# An antibody Fv against a RelE/ParE family toxin

The target is a type II toxin-antitoxin system RelE/ParE family toxin from Actinomycetes.

Target sequence: MSDTWRWEYDPDEAHVVAGLPSHLIGEVERIASELVDLATMGVDVTDLGKGPHPGVPGGLRRLGIGGDGWLYFLAMPRLRLIVITRVIPPYEDL

Starting Fv, numbered sequentially along each chain: VH: QVQLVQSGAEVKKPGASVKVSCKAFGYTFTLDLIHWVRQAPGQGLEWVGWILVNSGIINYAQKFQGRVTMTRDTSISTAYMELSRLRSDDTAVYYCARQILGSYYLDIWGQGTMVTVSS VL: DIQMTQSPSSVSASVGDRVTIACRASESVSNYLNWYQQRPGKAPQLLIYAASNLESGVPSRFSGSGSGTDFTLTINSLQPEDFATYYCQQNANLRGTFGGGTKLEIK

Backbone model:
Amino acid sequence: MSDTWRWEYDPDEAHVVAGLPSHLIGEVERIASELVDLATMGVDVTDLGKGPHPGVPGGLRRLGIGGDGWLYFLAMPRLRLIVITRVIPPYEDL
Amino acid sequence: QVQLVQSGAEVKKPGASVKVSCKAFGYTFTLDLIHWVRQAPGQGLEWVGWILVNSGIINYAQKFQGRVTMTRDTSISTAYMELSRLRSDDTAVYYCARQILGSYYLDIWGQGTMVTVSS
Amino acid sequence: DIQMTQSPSSVSASVGDRVTIACRASESVSNYLNWYQQRPGKAPQLLIYAASNLESGVPSRFSGSGSGTDFTLTINSLQPEDFATYYCQQNANLRGTFGGGTKLEIK
Repeated sequence: MSDTWRWEYDPDEAHVVAGLPSHLIGEVERIASELVDLATMGVDVTDLGKGPHPGVPGGLRRLGIGGDGWLYFLAMPRLRLIVITRVIPPYEDL
Repeated sequence: QVQLVQSGAEVKKPGASVKVSCKAFGYTFTLDLIHWVRQAPGQGLEWVGWILVNSGIINYAQKFQGRVTMTRDTSISTAYMELSRLRSDDTAVYYCARQILGSYYLDIWGQGTMVTVSS
Repeated sequence: DIQMTQSPSSVSASVGDRVTIACRASESVSNYLNWYQQRPGKAPQLLIYAASNLESGVPSRFSGSGSGTDFTLTINSLQPEDFATYYCQQNANLRGTFGGGTKLEIK
């Protein structure tokens, strides 16, 4: 029903992505945008990526970025909100 | 190496259905959309739709709504597109193509599957 | 769906020429505009993504520009292998629609 999903950094941009290369930040923000687009289309984004328990939707989830980096997000359907909470850069960006 | 390998050419009569497969090799952690794109002889590219491999959620072009069904079998890393009630103007090469989550572009394409619809 | 208008539909050019291909969207697609090259009998290949970024392995004679609704692909100093068909594609709404294509032919 709703088409008003949005995303943000939690607690804020500086805590999550400060010091990362601009190309990686761009990739993070494109992934966040696509998660919002998918959620708006009715995809259950609490089921995407890897969660804390194999095969269980919900909770803090992670997605690969680059070869071996990780992006962590939490989807909150009642708020129609996705928060990006942590980025672990791939080795080539350390 | 990442590849998409499609099933072989098909010849069908009008009114029949066709199911084309697209098998993925060589990737592990990316959430993908598999897009289907067709190209009639001598014509341009036409987006048919996509399937999100992880969940099976689909999004179809309006033109194909009601005639196309996209599915996948994650145990064999294979996506499928079925087109029903075939007409002669469905004659085309059908491509599958990958979009890595967040990329917003199609980075790897299958080799294409020719579907010919004729009486 | 967002309509993509591509021009010209064909162009005849010589090796060494500069060629510009235009693509216009019916509404803003921000920078979610991609360019693909298709050689005869082959699958399309990604050339440029996000309006201006070259895919790995793409020669620097290719460039893309634009944002919003108006985009261009430019090929500086055309080479024999560049004779192909070029497609723009918007994917801002994840309904990845293509322009009608531009066939680049040797003069």

Every structure and binding outcome here comes from computational prediction, not measurement.

## The CDR3 loops and the helix around target E34

The first candidate carries heavy-chain Y104→W. The tyrosine lies against target R30, S33 and E34, hydrogen-bonding to D37 and to the backbone of S33 and E34. Relative to the starting design, our initial reference, the candidate is predicted to bind far worse. No reliable pose emerges, but the larger indole plausibly cannot reproduce the tyrosine's polar contacts.

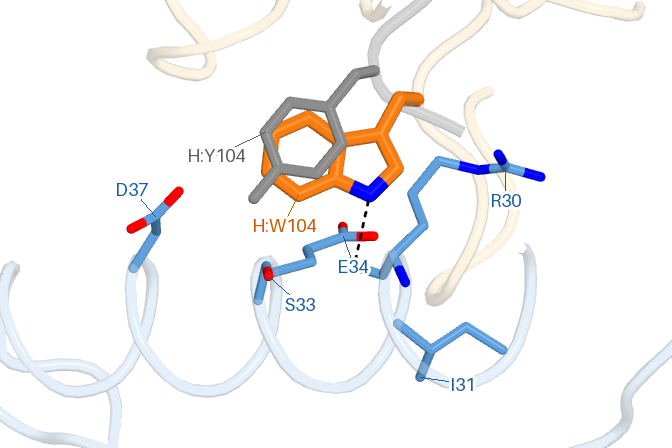
Heavy-chain Y104→W, old side chain gray and new orange, with target R30, S33, E34 and D37 in blue. The close-ups each come from a single predicted structure, whose polar contacts are dashed; the description keeps to bonds found in a majority of the models.

The next candidate combines heavy-chain I100→N with light-chain L94→R. The isoleucine only grazes target E34, while the leucine rests against E34, D37 and M41. The predicted verdict is a severely impaired binder. The Fv cannot be placed with confidence. Both edits make a hydrophobic side chain polar, and their effects cannot be separated.

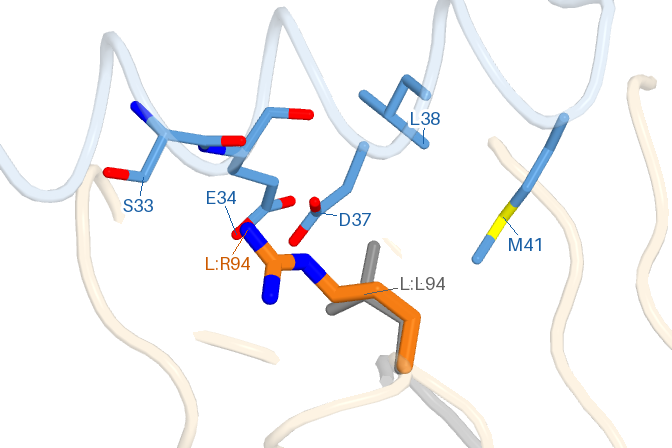
Light-chain L94→R, laid onto the earlier design's pose, beside target E34, D37, L38 and M41.

Light-chain L94→I alone changes only the branching of that leucine against target E34, D37 and M41. Introduced into the reference, it is predicted to impair binding. Again the pose is uncertain, but since hydrophobicity is preserved, shape seems to matter here.

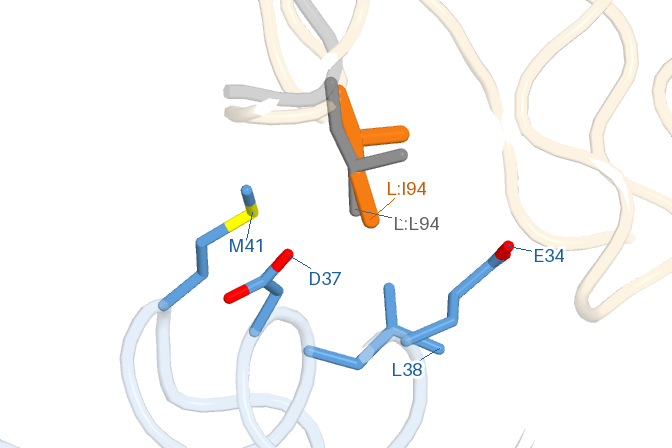
Light-chain L94→I with target E34, D37, L38 and M41.

Heavy-chain L101→W replaces a leucine touching target E34 and L63. If the binder takes on this edit, its engagement is expected to be greatly impaired. With no trustworthy pose, we can only suspect that the space is too tight for an indole.

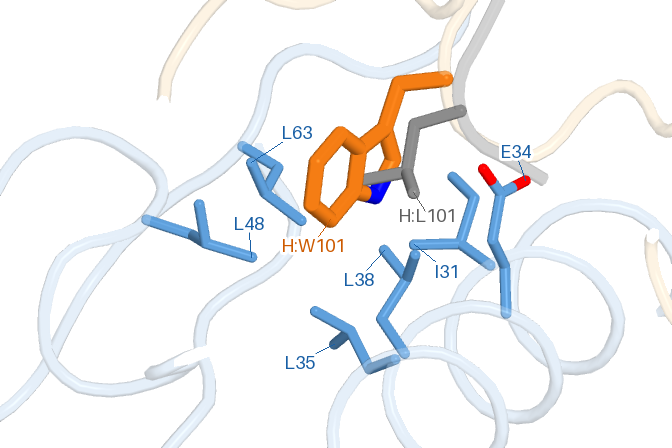
Heavy-chain L101→W among target I31, E34, L35, L38, L48 and L63.

Heavy-chain Y104→R returns to the tyrosine spanning target R30, S33, E34 and D37. Predicted affinity improves over the reference. The arginine hydrogen-bonds to S33, lies against E34 and forms a salt bridge with D37, so a flexible cation appears to suit this acidic helix face. Nearby, heavy-chain L101 trades target E34 for L48, and target M41 loses light-chain L94 but gains heavy-chain N59. This candidate becomes the reference.

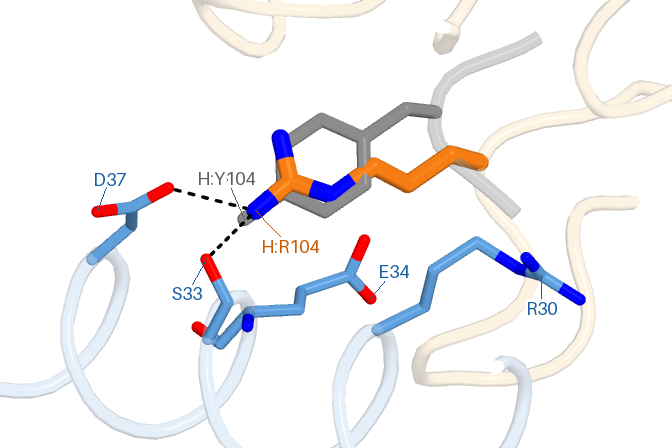
Heavy-chain Y104→R with target R30, S33, E34 and D37.

## The flanks at target R30 and L48

Heavy-chain V53→T comes together with light-chain A50→V. The heavy-chain valine has no persistent target contact, and the alanine just brushes target R30. Following these edits, the Fv is predicted to bind more strongly, and both are carried forward.

Heavy-chain T53 likewise makes no lasting contact, whereas light-chain V50 now sits against target R30. Heavy-chain S103 gains a backbone hydrogen bond to R30, and heavy-chain R104 adds packing against R30 and a salt bridge with target E34. The extra bulk at light-chain 50 may steady R30 against CDR-H3, though neither edit is tested alone.

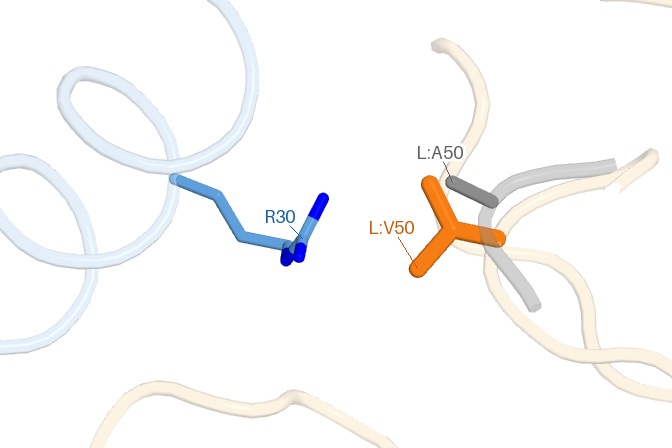
Light-chain A50→V beside target R30.

Heavy-chain N54→D puts a charge in place of a CDR-H2 amide that leans on target L48. Relative to the reference, this candidate is predicted to bind worse. The aspartate still touches L48, and heavy-chain L101 regains target E34, but heavy-chain R104 leaves target R30 and light-chain Y32 loses a hydrogen bond to target S33. Repulsion from nearby target D47 could be nudging the Fv.

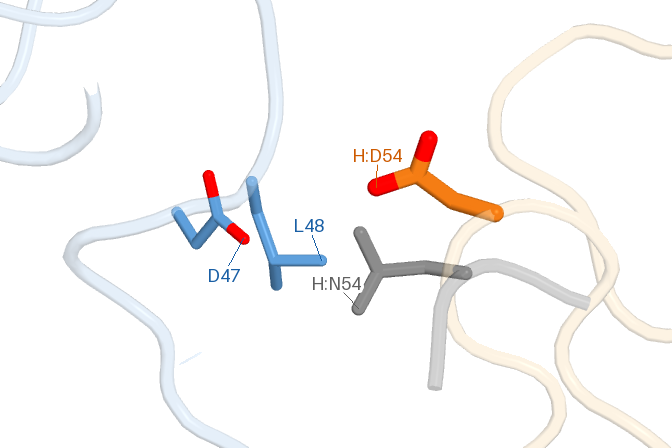
Heavy-chain N54→D with target D47 and L48.

Heavy-chain S103→Y enlarges the serine whose backbone hydrogen-bonds to target R30. The computed verdict is an impaired binder. The tyrosine merely skims target E27, R30 and E34, the backbone bond disappears, and heavy-chain R104 comes off R30. The ring probably keeps the loop from lying snugly against the helix.

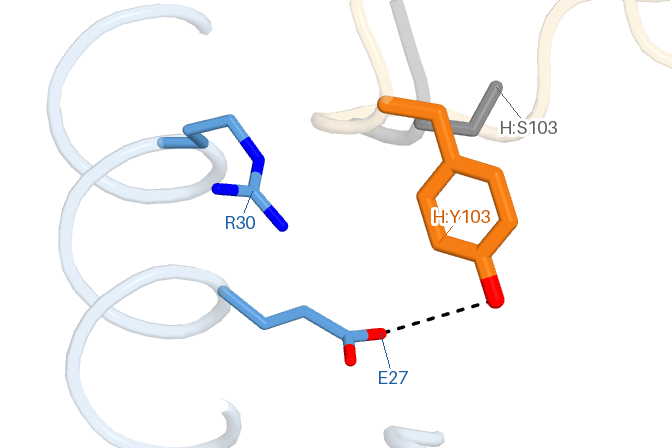
Heavy-chain S103→Y near target E27 and R30.

## The acidic pair, target E34 and D37

Heavy-chain Q99→H replaces a glutamine that hydrogen-bonds to target E34. Introduced into the reference, it is predicted to improve binding. Histidine keeps the hydrogen bond and also packs against E34, so the benefit may come from a more rigid donor offering more contact surface. The edit joins the reference.

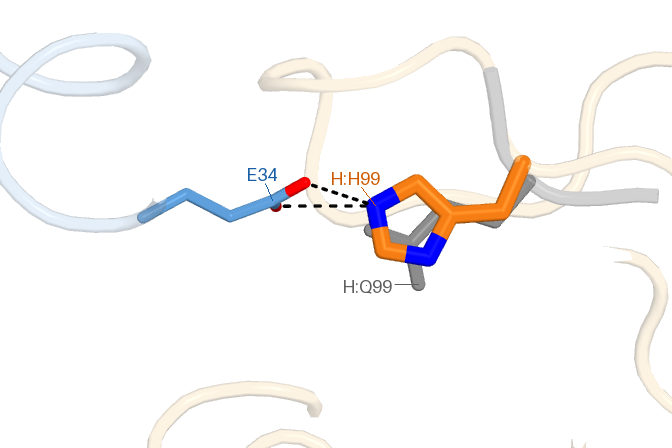
Heavy-chain Q99→H with target E34.

Light-chain A92→K changes an alanine in only glancing contact with target D37. With this edit, engagement is expected to stay about the same. The lysine hardly reaches D37 either, and light-chain L94 loses its contact there. A positive charge that forms no salt bridge seems to add little, and the reference keeps alanine.

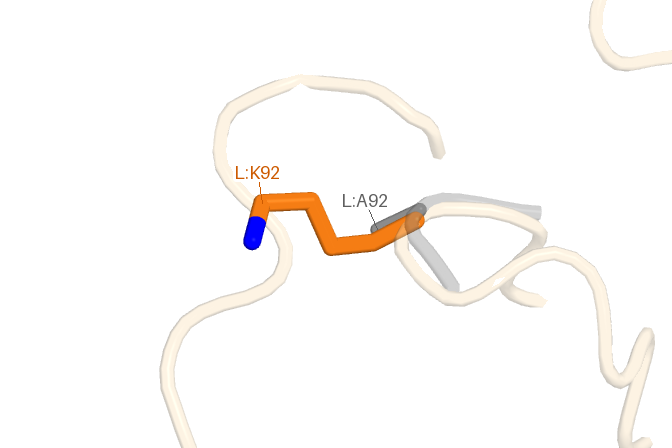
Light-chain A92→K, with no target residue close enough to be drawn.

Heavy-chain H99→M removes the ring that both touches and hydrogen-bonds to target E34. Predicted affinity falls far below the reference. Methionine scarcely meets E34, and heavy-chain R104 loses its salt bridge to that residue. Farther off, heavy-chain L31 leaves target G49, and heavy-chain N54 loses a hydrogen bond to the backbone of target D47. A side chain without a donor probably leaves the carboxylate unsatisfied, loosening the surrounding interface.

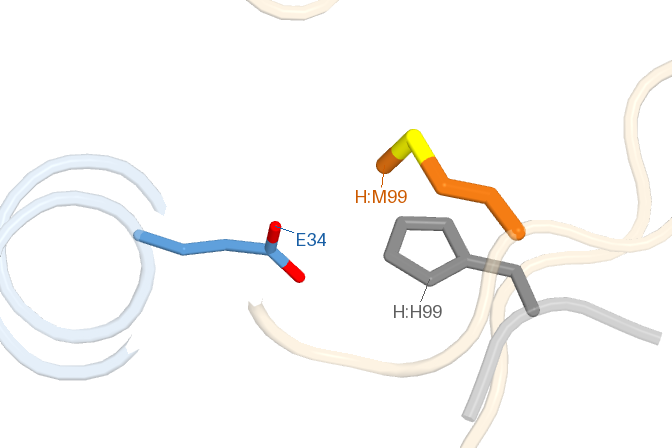
Heavy-chain H99→M with target E34.

## CDR-H3 and the neighbouring CDR2 loops

Heavy-chain L101→R is paired with light-chain V50→W. The leucine nestles against target L48 and L63, and the valine against target R30. Following these edits, the Fv is expected to bind far more weakly. It adopts a different pose, in which heavy-chain R101 forms salt bridges with target E34 and D37 and touches M41, while the tryptophan finds no stable partner. The new bridges apparently cannot make up for the original packing, though either edit could drive the change.

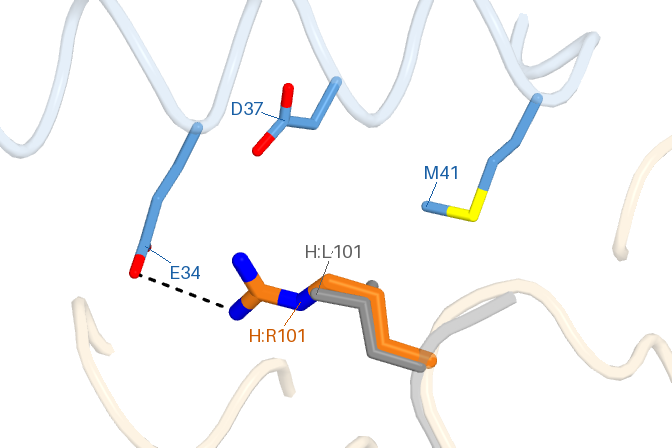
Heavy-chain L101→R, with the old binder laid onto the new pose, beside target E34, D37 and M41.

Heavy-chain H99→G and light-chain V50→A shorten two residues, the histidine bonded to target E34 and the valine against target R30. Relative to the reference, this candidate is predicted to bind far worse. Glycine makes no consistent contact, and alanine only brushes R30. Heavy-chain S103 and R104 also lose R30, and heavy-chain L101 slips from target L48 to E34. This fits the idea that the valine supports the contacts around R30, but the missing donor to E34 may account for much of the loss.

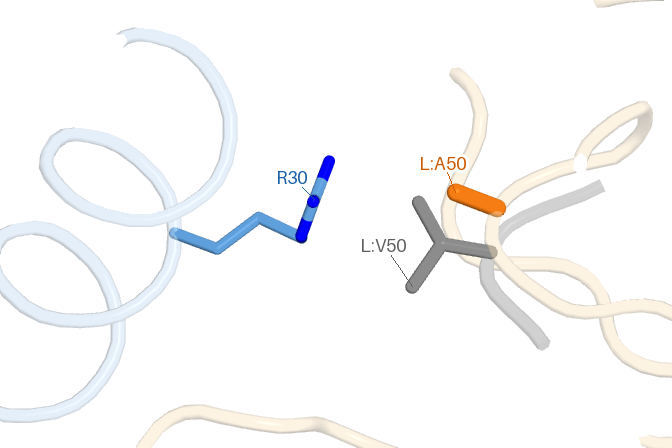
Light-chain V50→A beside target R30.

Heavy-chain N59→Q accompanies heavy-chain R104→D. The asparagine touches target M41, while the arginine lies along target R30, hydrogen-bonds to S33 and bridges to E34 and D37. The modelled verdict is a greatly impaired binder. There is no dependable pose to inspect. An aspartate facing two carboxylates is the natural suspect, but the glutamine may contribute.

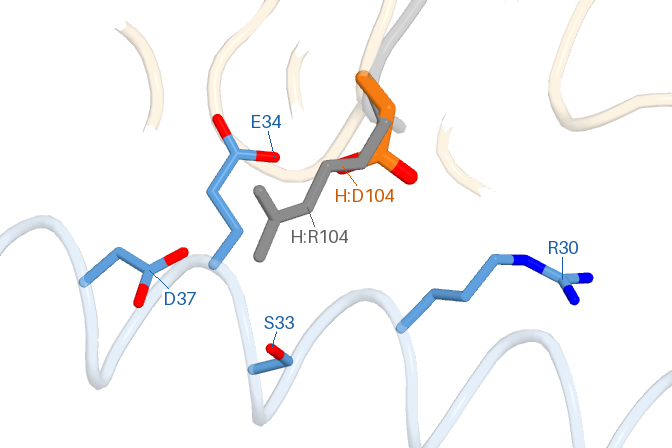
Heavy-chain R104→D with target R30, S33, E34 and D37.

Heavy-chain Y105→F takes the hydroxyl off a tyrosine that only grazes target R30. Introduced into the reference, it has essentially no effect on predicted binding. Phenylalanine makes the same marginal contact, suggesting that the hydroxyl does little here. The reference keeps tyrosine.

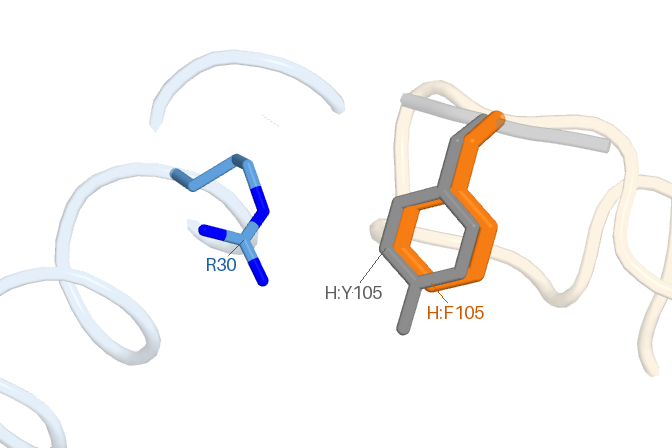
Heavy-chain Y105→F beside target R30.

## The whole interface

The best design carries heavy-chain V53→T, Q99→H and Y104→R, with light-chain A50→V. It is predicted to bind far better than the starting Fv, and its interface is modelled with confidence.

Final sequence: VH: QVQLVQSGAEVKKPGASVKVSCKAFGYTFTLDLIHWVRQAPGQGLEWVGWILTNSGIINYAQKFQGRVTMTRDTSISTAYMELSRLRSDDTAVYYCARHILGSRYLDIWGQGTMVTVSS VL: DIQMTQSPSSVSASVGDRVTIACRASESVSNYLNWYQQRPGKAPQLLIYVASNLESGVPSRFSGSGSGTDFTLTINSLQPEDFATYYCQQNANLRGTFGGGTKLEIK

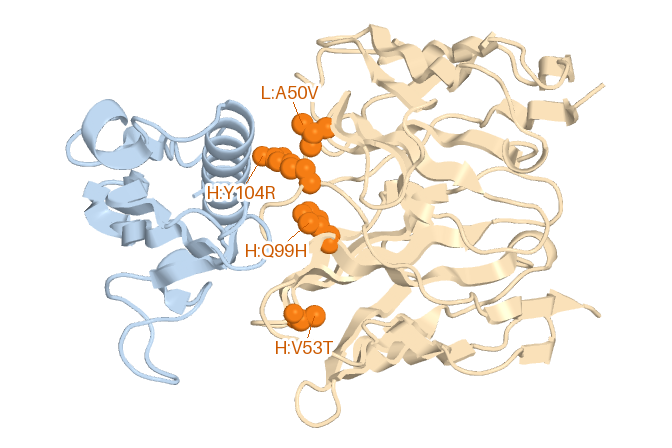
The final complex, target pale blue and binder pale orange, with side chains that differ from the start as orange spheres.

The predictions favor a binder that meets target E34 and D37 with well-placed hydrogen-bond donors: histidine at heavy-chain 99, arginine at heavy-chain 104, and the backbone of heavy-chain G102. Around target R30, they favor a small serine at heavy-chain 103, with packing from light-chain Y32 and, probably, valine at light-chain 50.

Beside this polar centre, leucine is preferred among the residues tried at heavy-chain 101, against target L48 and L63, and at light-chain 94, against target E34, D37 and L38. Heavy-chain W50, L52 and I57 cover the hydrophobic target residues L38, M41 and V43, although no candidate tests them.

The predictions argue against large aromatics at heavy-chain 101, 103 and 104, side chains lacking a donor at heavy-chain 99, and negative charge at heavy-chain 54 and probably 104. At the margins, light-chain 92 and heavy-chain 105, the edits tried make little difference.